The target is a rubrerythrin diiron-binding domain-containing protein from a Clostridiales bacterium.

Target sequence: MVDKTKLTSAQAVYVAARMEQRAVNLYERAQMVFALGEMKPVIEGLLHEERAHLDTFQRLQKMEGQVAPDDAQILDAEAENVPFTGGLMGAVREGAFDSILSLLIYAADEEERAMAFYRAQAQTAQGDTRETFLLIARQEQRHLERLQQQISQLQEDMNA

Starting minibinder sequence: NLNFDNLDSDAKRKLMEAMYEVGEKEGRDSPKFKTYFRIFDVLSAYEEGRITAEEAKKKIRELL

Computed backbone of the complex, before any changes:
């Protein structure tokens, strides 16, 4: 049973792991598309951190227990309504890989949505799961700030 | 050698390594590079829970 207004801890961690997998896939694809560009180190750094987030939530999934298969299907089908909606192919269709600037803008928006989700889930979470949501939300805030700085620098360089 | 029987992170890593090699040797516009890129996107969809393992394997077979 899925109550979209109040996820269980196991359901919230399941969605978080899916979101982080999508973030990993985004930056892996970006690494391939922009392999020869000047932003390669930035993409690699973001990828490294999102892989760490994915590992963290996968460990929490083992501790929180499995989501029932029917509930997992509902949560996966509702991916259109959570951060990183549409997955990797959604990002492709939105033009996220058309330029490095498009990627950074897309990534910043998705990082902001992820941060908001983790903060919301922390309001009802307890113990280690709550602390993890809060910690990762702070890390997503730093990612957003870094992306915003890179966007500003790139736009300034294009206008110079 | 690429093997997609298990659709795991090892398979995806080897694919990415093959893509870099093909891009270097044949160019990033080559049909082989584009095919590998499509397989990468299929694996990503599977990892995201958007398609099943059976659907992913079927799509990969059709691409190869």
């Amino acid at each position: 049973m899925v109550d979209k207004t109040k996820l269980t801890s196991a359901q919230a961690v399941y969605v978080a792991a899916r979101m982080e997998q999508r973030a990993v896939n985004l930056y892996e694809r970006a690494q391939m598309v922009f392999a020869l560009g000047e932003m390669k180190p930035v993409i690699e750094g973001l990828l490294h951190e999102e892989r760490a987030h994915l590992d963290t939530f996968q460990r929490l999934q083992k501790m929180e227990g499995q989501v029932a298969p029917d509930d997992a299907q509902i949560l996966d089908a509702e991916a259109e309504n959570v951060p990183f909606t549409g997955g990797l192919m959604g990002a492709v269709r939105e033009g996220a890989f058309d330029s490095i600037l498009s990627l950074l803008i897309y990534a910043a928006d998705e990082e902001e949505r992820a941060m908001a989700f983790y903060r919301a889930q922390a309001q009802t979470a307890q113990g280690d799961t709550r602390e993890t949501f809060l910690l990762i939300a702070r890390q997503e805030q730093r990612h957003l700030e870094r992306l915003q700085q890179q966007i500003s620098q790139l736009q300034e360089d294009m206008n110079a | 050698n690429l093997n997609f029987d298990n659709l795991d992170s090892d398979a995806k890593r080897k694919l990415m390594e093959a893509m870099y090699e093909v891009g270097e040797k044949e160019g990033r516009d080559s049909p082989k590079f584009k095919t590998y890129f499509r397989i990468f996107d299929v694996l990503s969809a599977y990892e995201e829970g958007r398609i099943t393992a059976e659907e992913a394997k079927k799509k990969i077979r059709e691409l190869l």

All structures and binding outcomes described here are computed predictions, not measurements.

The first design, S44→N, ranks far lower than the starting binder, which serves as the baseline. The binder's S44, in helix 2, lies against target N25 and hydrogen-bonds to it through its own backbone. Asparagine still touches N25 and also reaches target L88, but the backbone bond disappears, as does the contact between binder E47 and target Q21. The larger side chain probably keeps the helix from settling as closely.

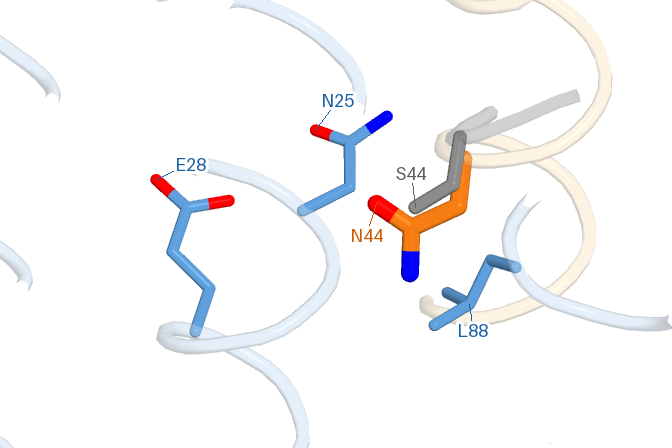
S44→N near target N25, E28 and L88, with the old side chain in gray, the new one in orange and target residues in blue. In every panel, a dashed line is a polar contact in that particular model; the text goes by what most predictions agree on, which may be fewer bonds.

With M16→N, in helix 1, the prediction is essentially unchanged, and the baseline stays. Methionine rests against target E28 and M32, whereas asparagine keeps the M32 contact and hydrogen-bonds to target R29. The binder shifts, so that its F37 reaches target L88 and V92 while its K12 loses a hydrogen bond to target N25. These gains and losses appear to cancel.

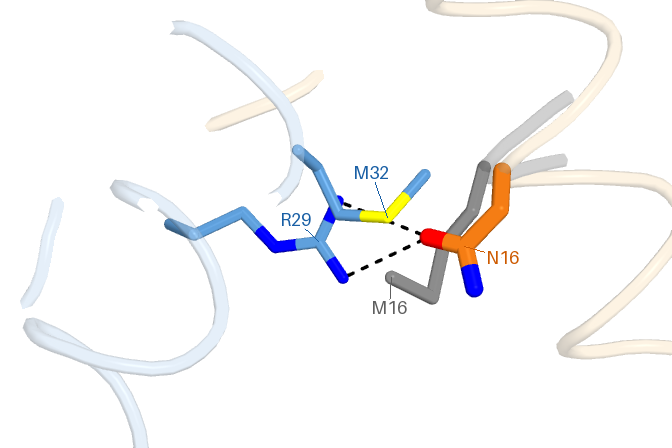
M16→N beside target R29 and M32, with the old binder superimposed on the new pose.

S44→L comes out far behind in the prediction. Where serine sat snugly against target N25, leucine yields no reliable placement of the binder, so its contacts cannot be read. A bulky, branched side chain plausibly does not fit here.

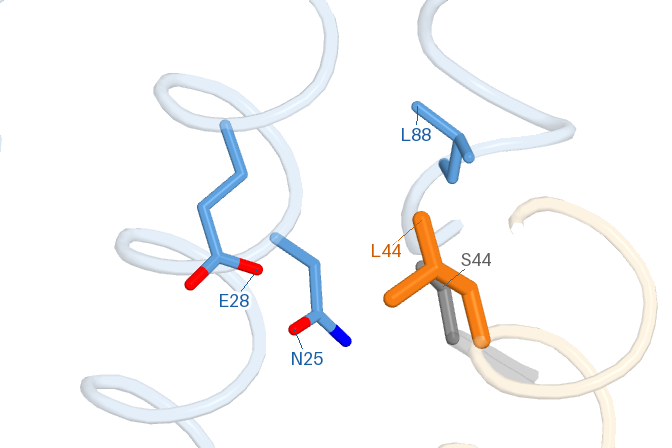
S44→L with target N25, E28 and L88.

The S44→E design ranks much lower than the baseline, and its binding arrangement is also uncertain. Glutamate, leucine and asparagine differ in charge and polarity, but all are larger than serine. Lack of room beside target N25 is therefore the simplest explanation for all three outcomes.

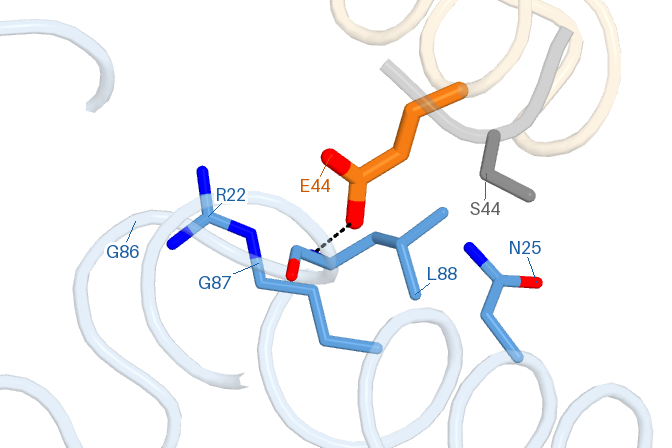
S44→E among target R22, N25, G86, G87 and L88.

Shortening an acidic side chain in helix 2, E48→D, puts the design behind in the prediction. Aspartate preserves the glutamate's hydrogen bonds to target R18, N25 and the backbone of L88, but no longer lies against target R22 and G87. Binder E47 also loses its hydrogen bond to target Q21. Since the charge is the same, glutamate's extra methylene seems to matter for reach and packing.

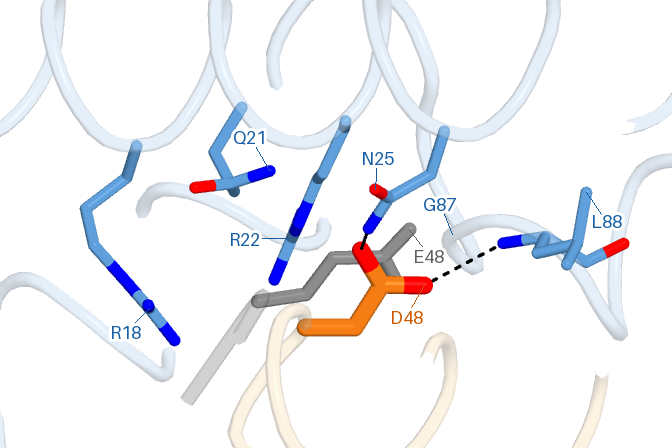
E48→D surrounded by target R18, Q21, R22, N25, G87 and L88.

D10→E + S44→N ranks far below the baseline, which is still the starting sequence. Binder position 10, in helix 1, has no lasting contact with the target as either residue. N44 again touches target N25 and L88 while giving up the backbone hydrogen bond to N25. The result resembles that of S44→N alone, which is enough to account for it.

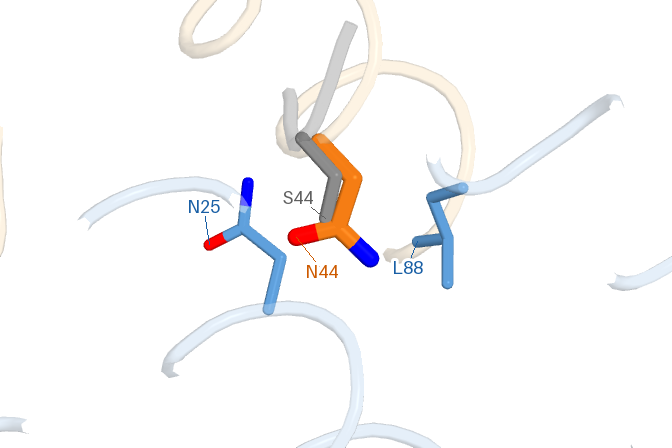
The S44→N mutation of this pair, next to target N25 and L88.

Y20→R comes out ahead in the prediction and becomes the baseline. The tyrosine, in helix 1, leans on target M32, while arginine only grazes Q31 and M32. In the nearby binder loop, R28 moves its hydrogen bond from the backbone of target M32 to that of F34. The aromatic ring is evidently dispensable, although these small contact changes do not clearly explain the gain.

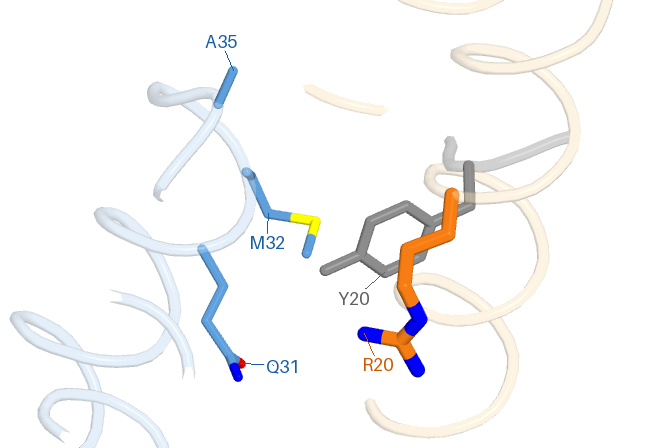
Y20→R near target Q31, M32 and A35.

Added to this new baseline, M16→E + M19→F ranks lower. Both helix 1 methionines had been in contact with target M32. The binder's E16 forms a salt bridge with target R29 but also approaches the negative charge of target E28, while its F19 covers M32 and V33. The pose shifts, breaking the hydrogen bonds from binder K12 to target N25 and from binder R28 to the target F34 backbone. Charge repulsion or the bulkier ring could be responsible, and this design cannot separate them.

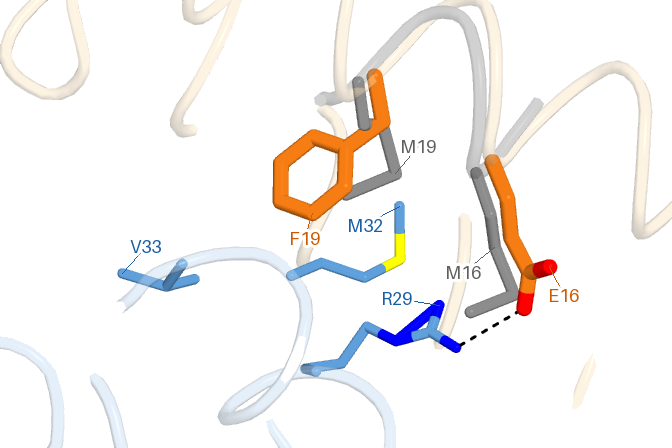
M16→E + M19→F with target R29, M32 and V33, the old binder overlaid on the new pose.

F40→H falls behind the baseline in the prediction. In helix 2, the phenylalanine lies across target E28 and R29, whose side chains offer nonpolar stretches beneath their charged tips. Histidine hydrogen-bonds to E28 and touches target M32, but gives up that packing. A polar ring seems a poorer match for this surface, despite the added bond.

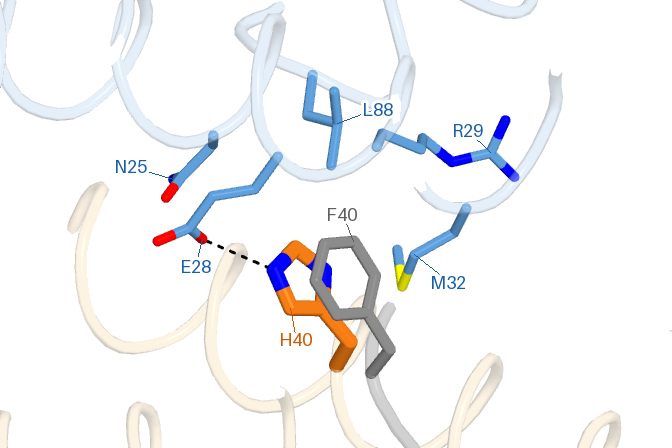
F40→H amid target N25, E28, R29, M32 and L88.

The design carrying E47→Q ranks higher and takes over as the baseline, with R20 retained. The binder's E47, in helix 2, places a negative charge near target E28. Glutamine has nearly the same shape and keeps both the backbone hydrogen bond to target R18 and the contact with target Q21. It also restores a hydrogen bond to Q21 that the previous baseline lacked. Relief of repulsion and a suitable amide partner for Q21 probably both help.

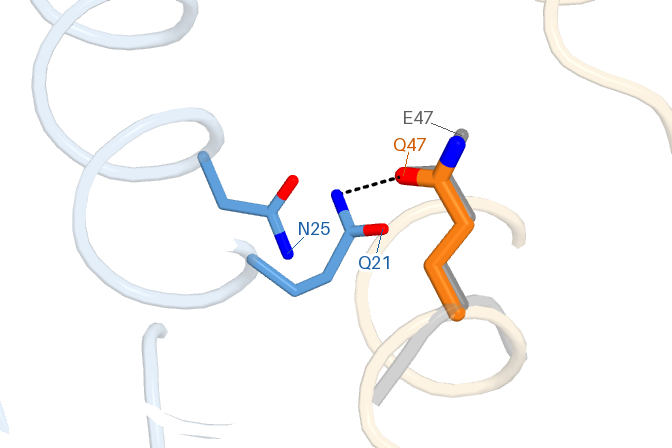
E47→Q beside target Q21 and N25.

K12→F leaves the design far behind in the prediction. From helix 1, the lysine hydrogen-bonds to target N25 and forms a salt bridge with target E28. Phenylalanine can do neither, and the model no longer places the binder with any certainty. This polar patch appears to favor a flexible, positively charged partner.

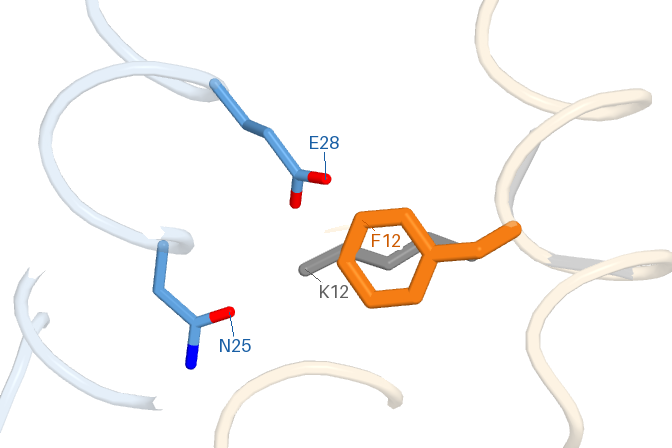
K12→F near target N25 and E28, with the variant superimposed on the earlier design's pose.

F40→R ranks much lower than the baseline. Arginine maintains the phenylalanine's packing against target E28 and R29 and adds a hydrogen bond to the backbone of target N25. However, binder S44 loses its own backbone bond to N25, and binder R50 loses one to the backbone of target G86. The long, charged side chain may disturb the seating of helix 2, and proximity to target R29 could add an electrostatic cost.

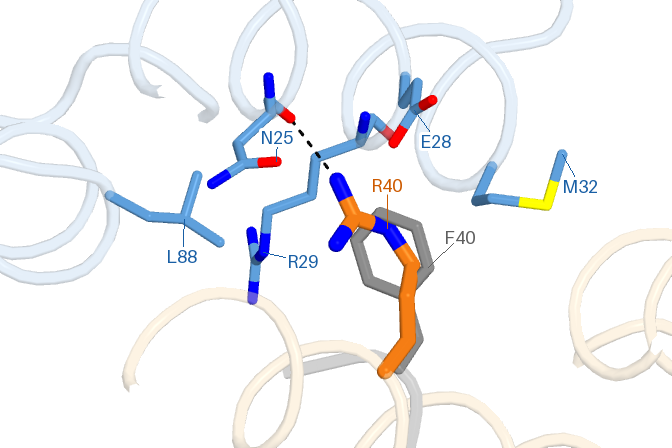
F40→R with target N25, E28, R29, M32 and L88.

For F40→Y + R50→F, the prediction is far behind the baseline. The binder's Y40 keeps the ring contacts and hydrogen-bonds to target E28 and the N25 backbone, but the bond from binder S44 to N25 vanishes, as it did with R40. In the loop after helix 2, binder R50 had a salt bridge with target E80 and a hydrogen bond to the G86 backbone, though it sat near the positive target R22. Phenylalanine replaces these with nonpolar contacts to R22, G86 and G87. Either mutation could contribute to the drop.

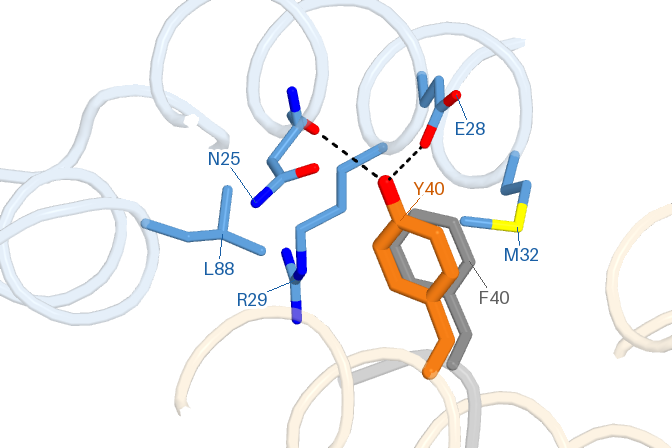
The F40→Y mutation of this pair, among target N25, E28, R29, M32 and L88.

D10→E on its own ranks level with the baseline and is not carried forward. Neither acidic residue engages the target consistently. This supports the view that position 44 caused the decline when D10→E was paired with S44→N.

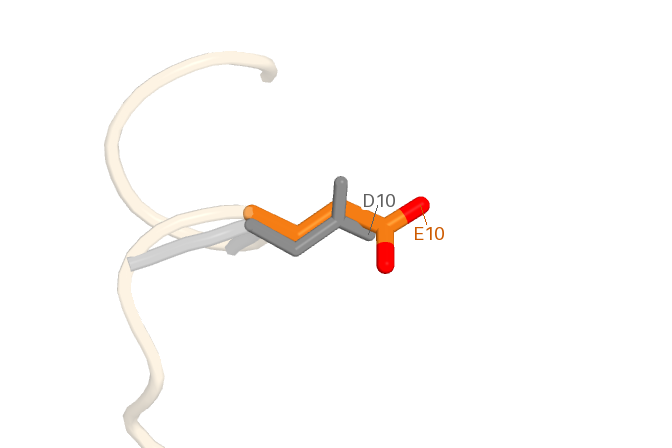
D10→E, with no target residue close enough to be drawn.

F40→L + R50→Q comes out about even in the prediction, leaving the baseline in place. The binder's L40 touches target M32 instead of E28 and R29, and the bond from binder S44 to target N25 survives. Its Q50 only brushes target R22 and D76, giving up the E80 salt bridge and the G86 hydrogen bond but also removing the repulsion with R22. The mutations may each be neutral or may offset one another. In this combination, at least, neither the ring nor the salt bridge is essential.

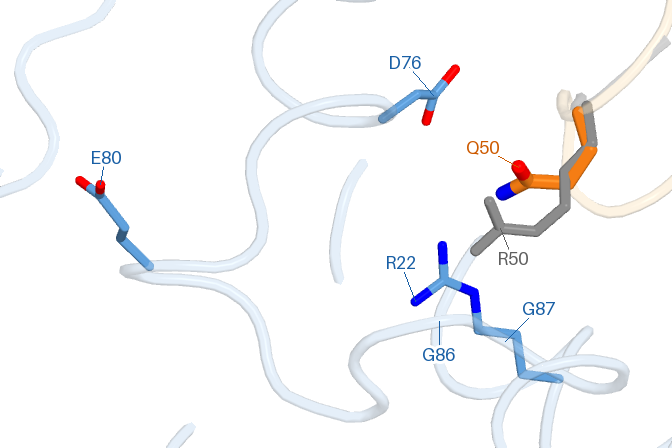
The R50→Q mutation of this pair, near target R22, D76, E80, G86 and G87.

With F40→Y + R50→Y, the design ranks far lower. The binder's Y50 trades the E80 salt bridge for hydrogen bonds to target R22 and the backbones of G86 and G87. Its Y40 again bonds to target E28 and the N25 backbone, and binder S44 again loses its bond to N25. The recurrence with a different residue at position 50 casts suspicion on Y40, although both designs also put a ring in the loop, so neither change is isolated.

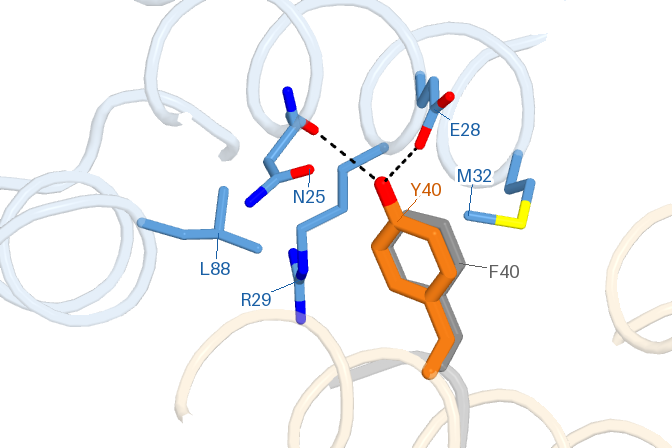
The F40→Y mutation accompanying R50→Y, with target N25, E28, R29, M32 and L88.

F37→L + R50→Q comes out ahead in the prediction, and both mutations enter the baseline. In helix 2, leucine keeps the phenylalanine's contacts with target R29 and V33 but releases M32. Binder R28 now rests against target V33 instead of bonding to its backbone. Binder Q50 again sheds arginine's interactions, favorable and unfavorable, and makes only a glancing contact with target R22. Leucine may fit its site more comfortably, but neither mutation is tested alone, so the credit belongs to the pair.

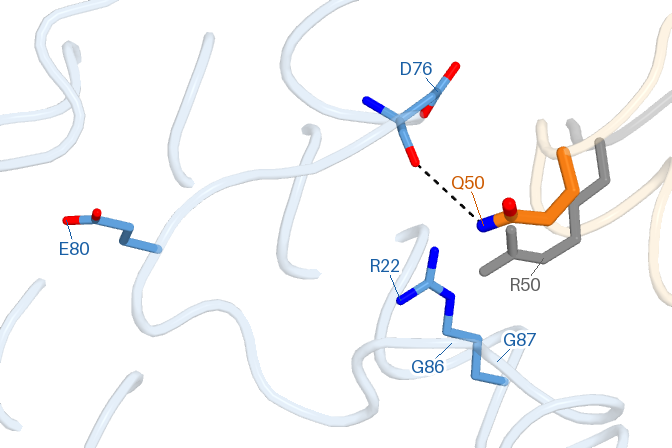
The R50→Q mutation accompanying F37→L, near target R22, D76, E80, G86 and G87.

This design, combining Y20→R + F37→L + E47→Q + R50→Q, is the best overall. It ranks far higher than the starting binder, and its interface is predicted with confidence.

Final sequence: NLNFDNLDSDAKRKLMEAMREVGEKEGRDSPKFKTYLRIFDVLSAYQEGQITAEEAKKKIRELL

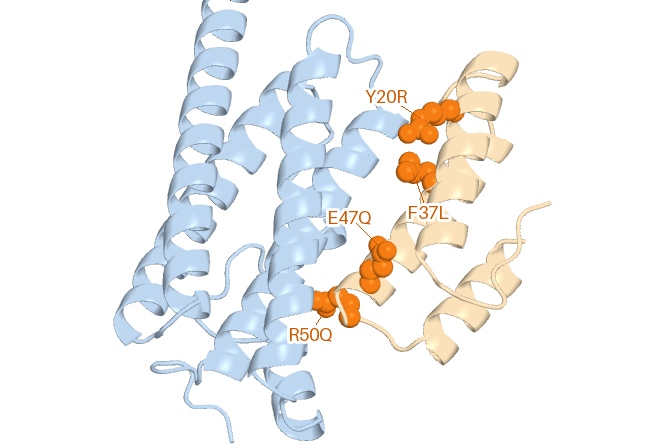
The final complex, with the target in pale blue, the binder in pale orange and the side chains that differ from the start as orange spheres.

For this target, the predictions favor a binder that fits closely around target N25 and E28. Binder position 44 should stay small, with serine preferred over every larger residue tried. Position 12 suits a lysine that reaches both target residues, position 48 a glutamate long enough to lie against target R22 and G87, and position 47 a neutral amide that pairs with target Q21.

Along target E28, R29, M32 and V33, the predictions favor largely nonpolar cover from binder M16, M19, L37 and F40, with binder D41 forming a salt bridge to R29. There is some latitude, since asparagine is tolerated at position 16, as is leucine at position 40 alongside Q50. Toward the edges, arginine is preferred to tyrosine at position 20, and the best design makes do with glutamine at position 50.

The changes to avoid are added bulk at position 44, a ring in place of K12, a shorter acid at position 48, a negative charge facing target E28, and polar or charged groups at position 40. New hydrogen bonds are a poor guide by themselves: the designs that bond position 40 to the backbone of target N25 all lose the bond from binder S44, and all fall far behind in the prediction.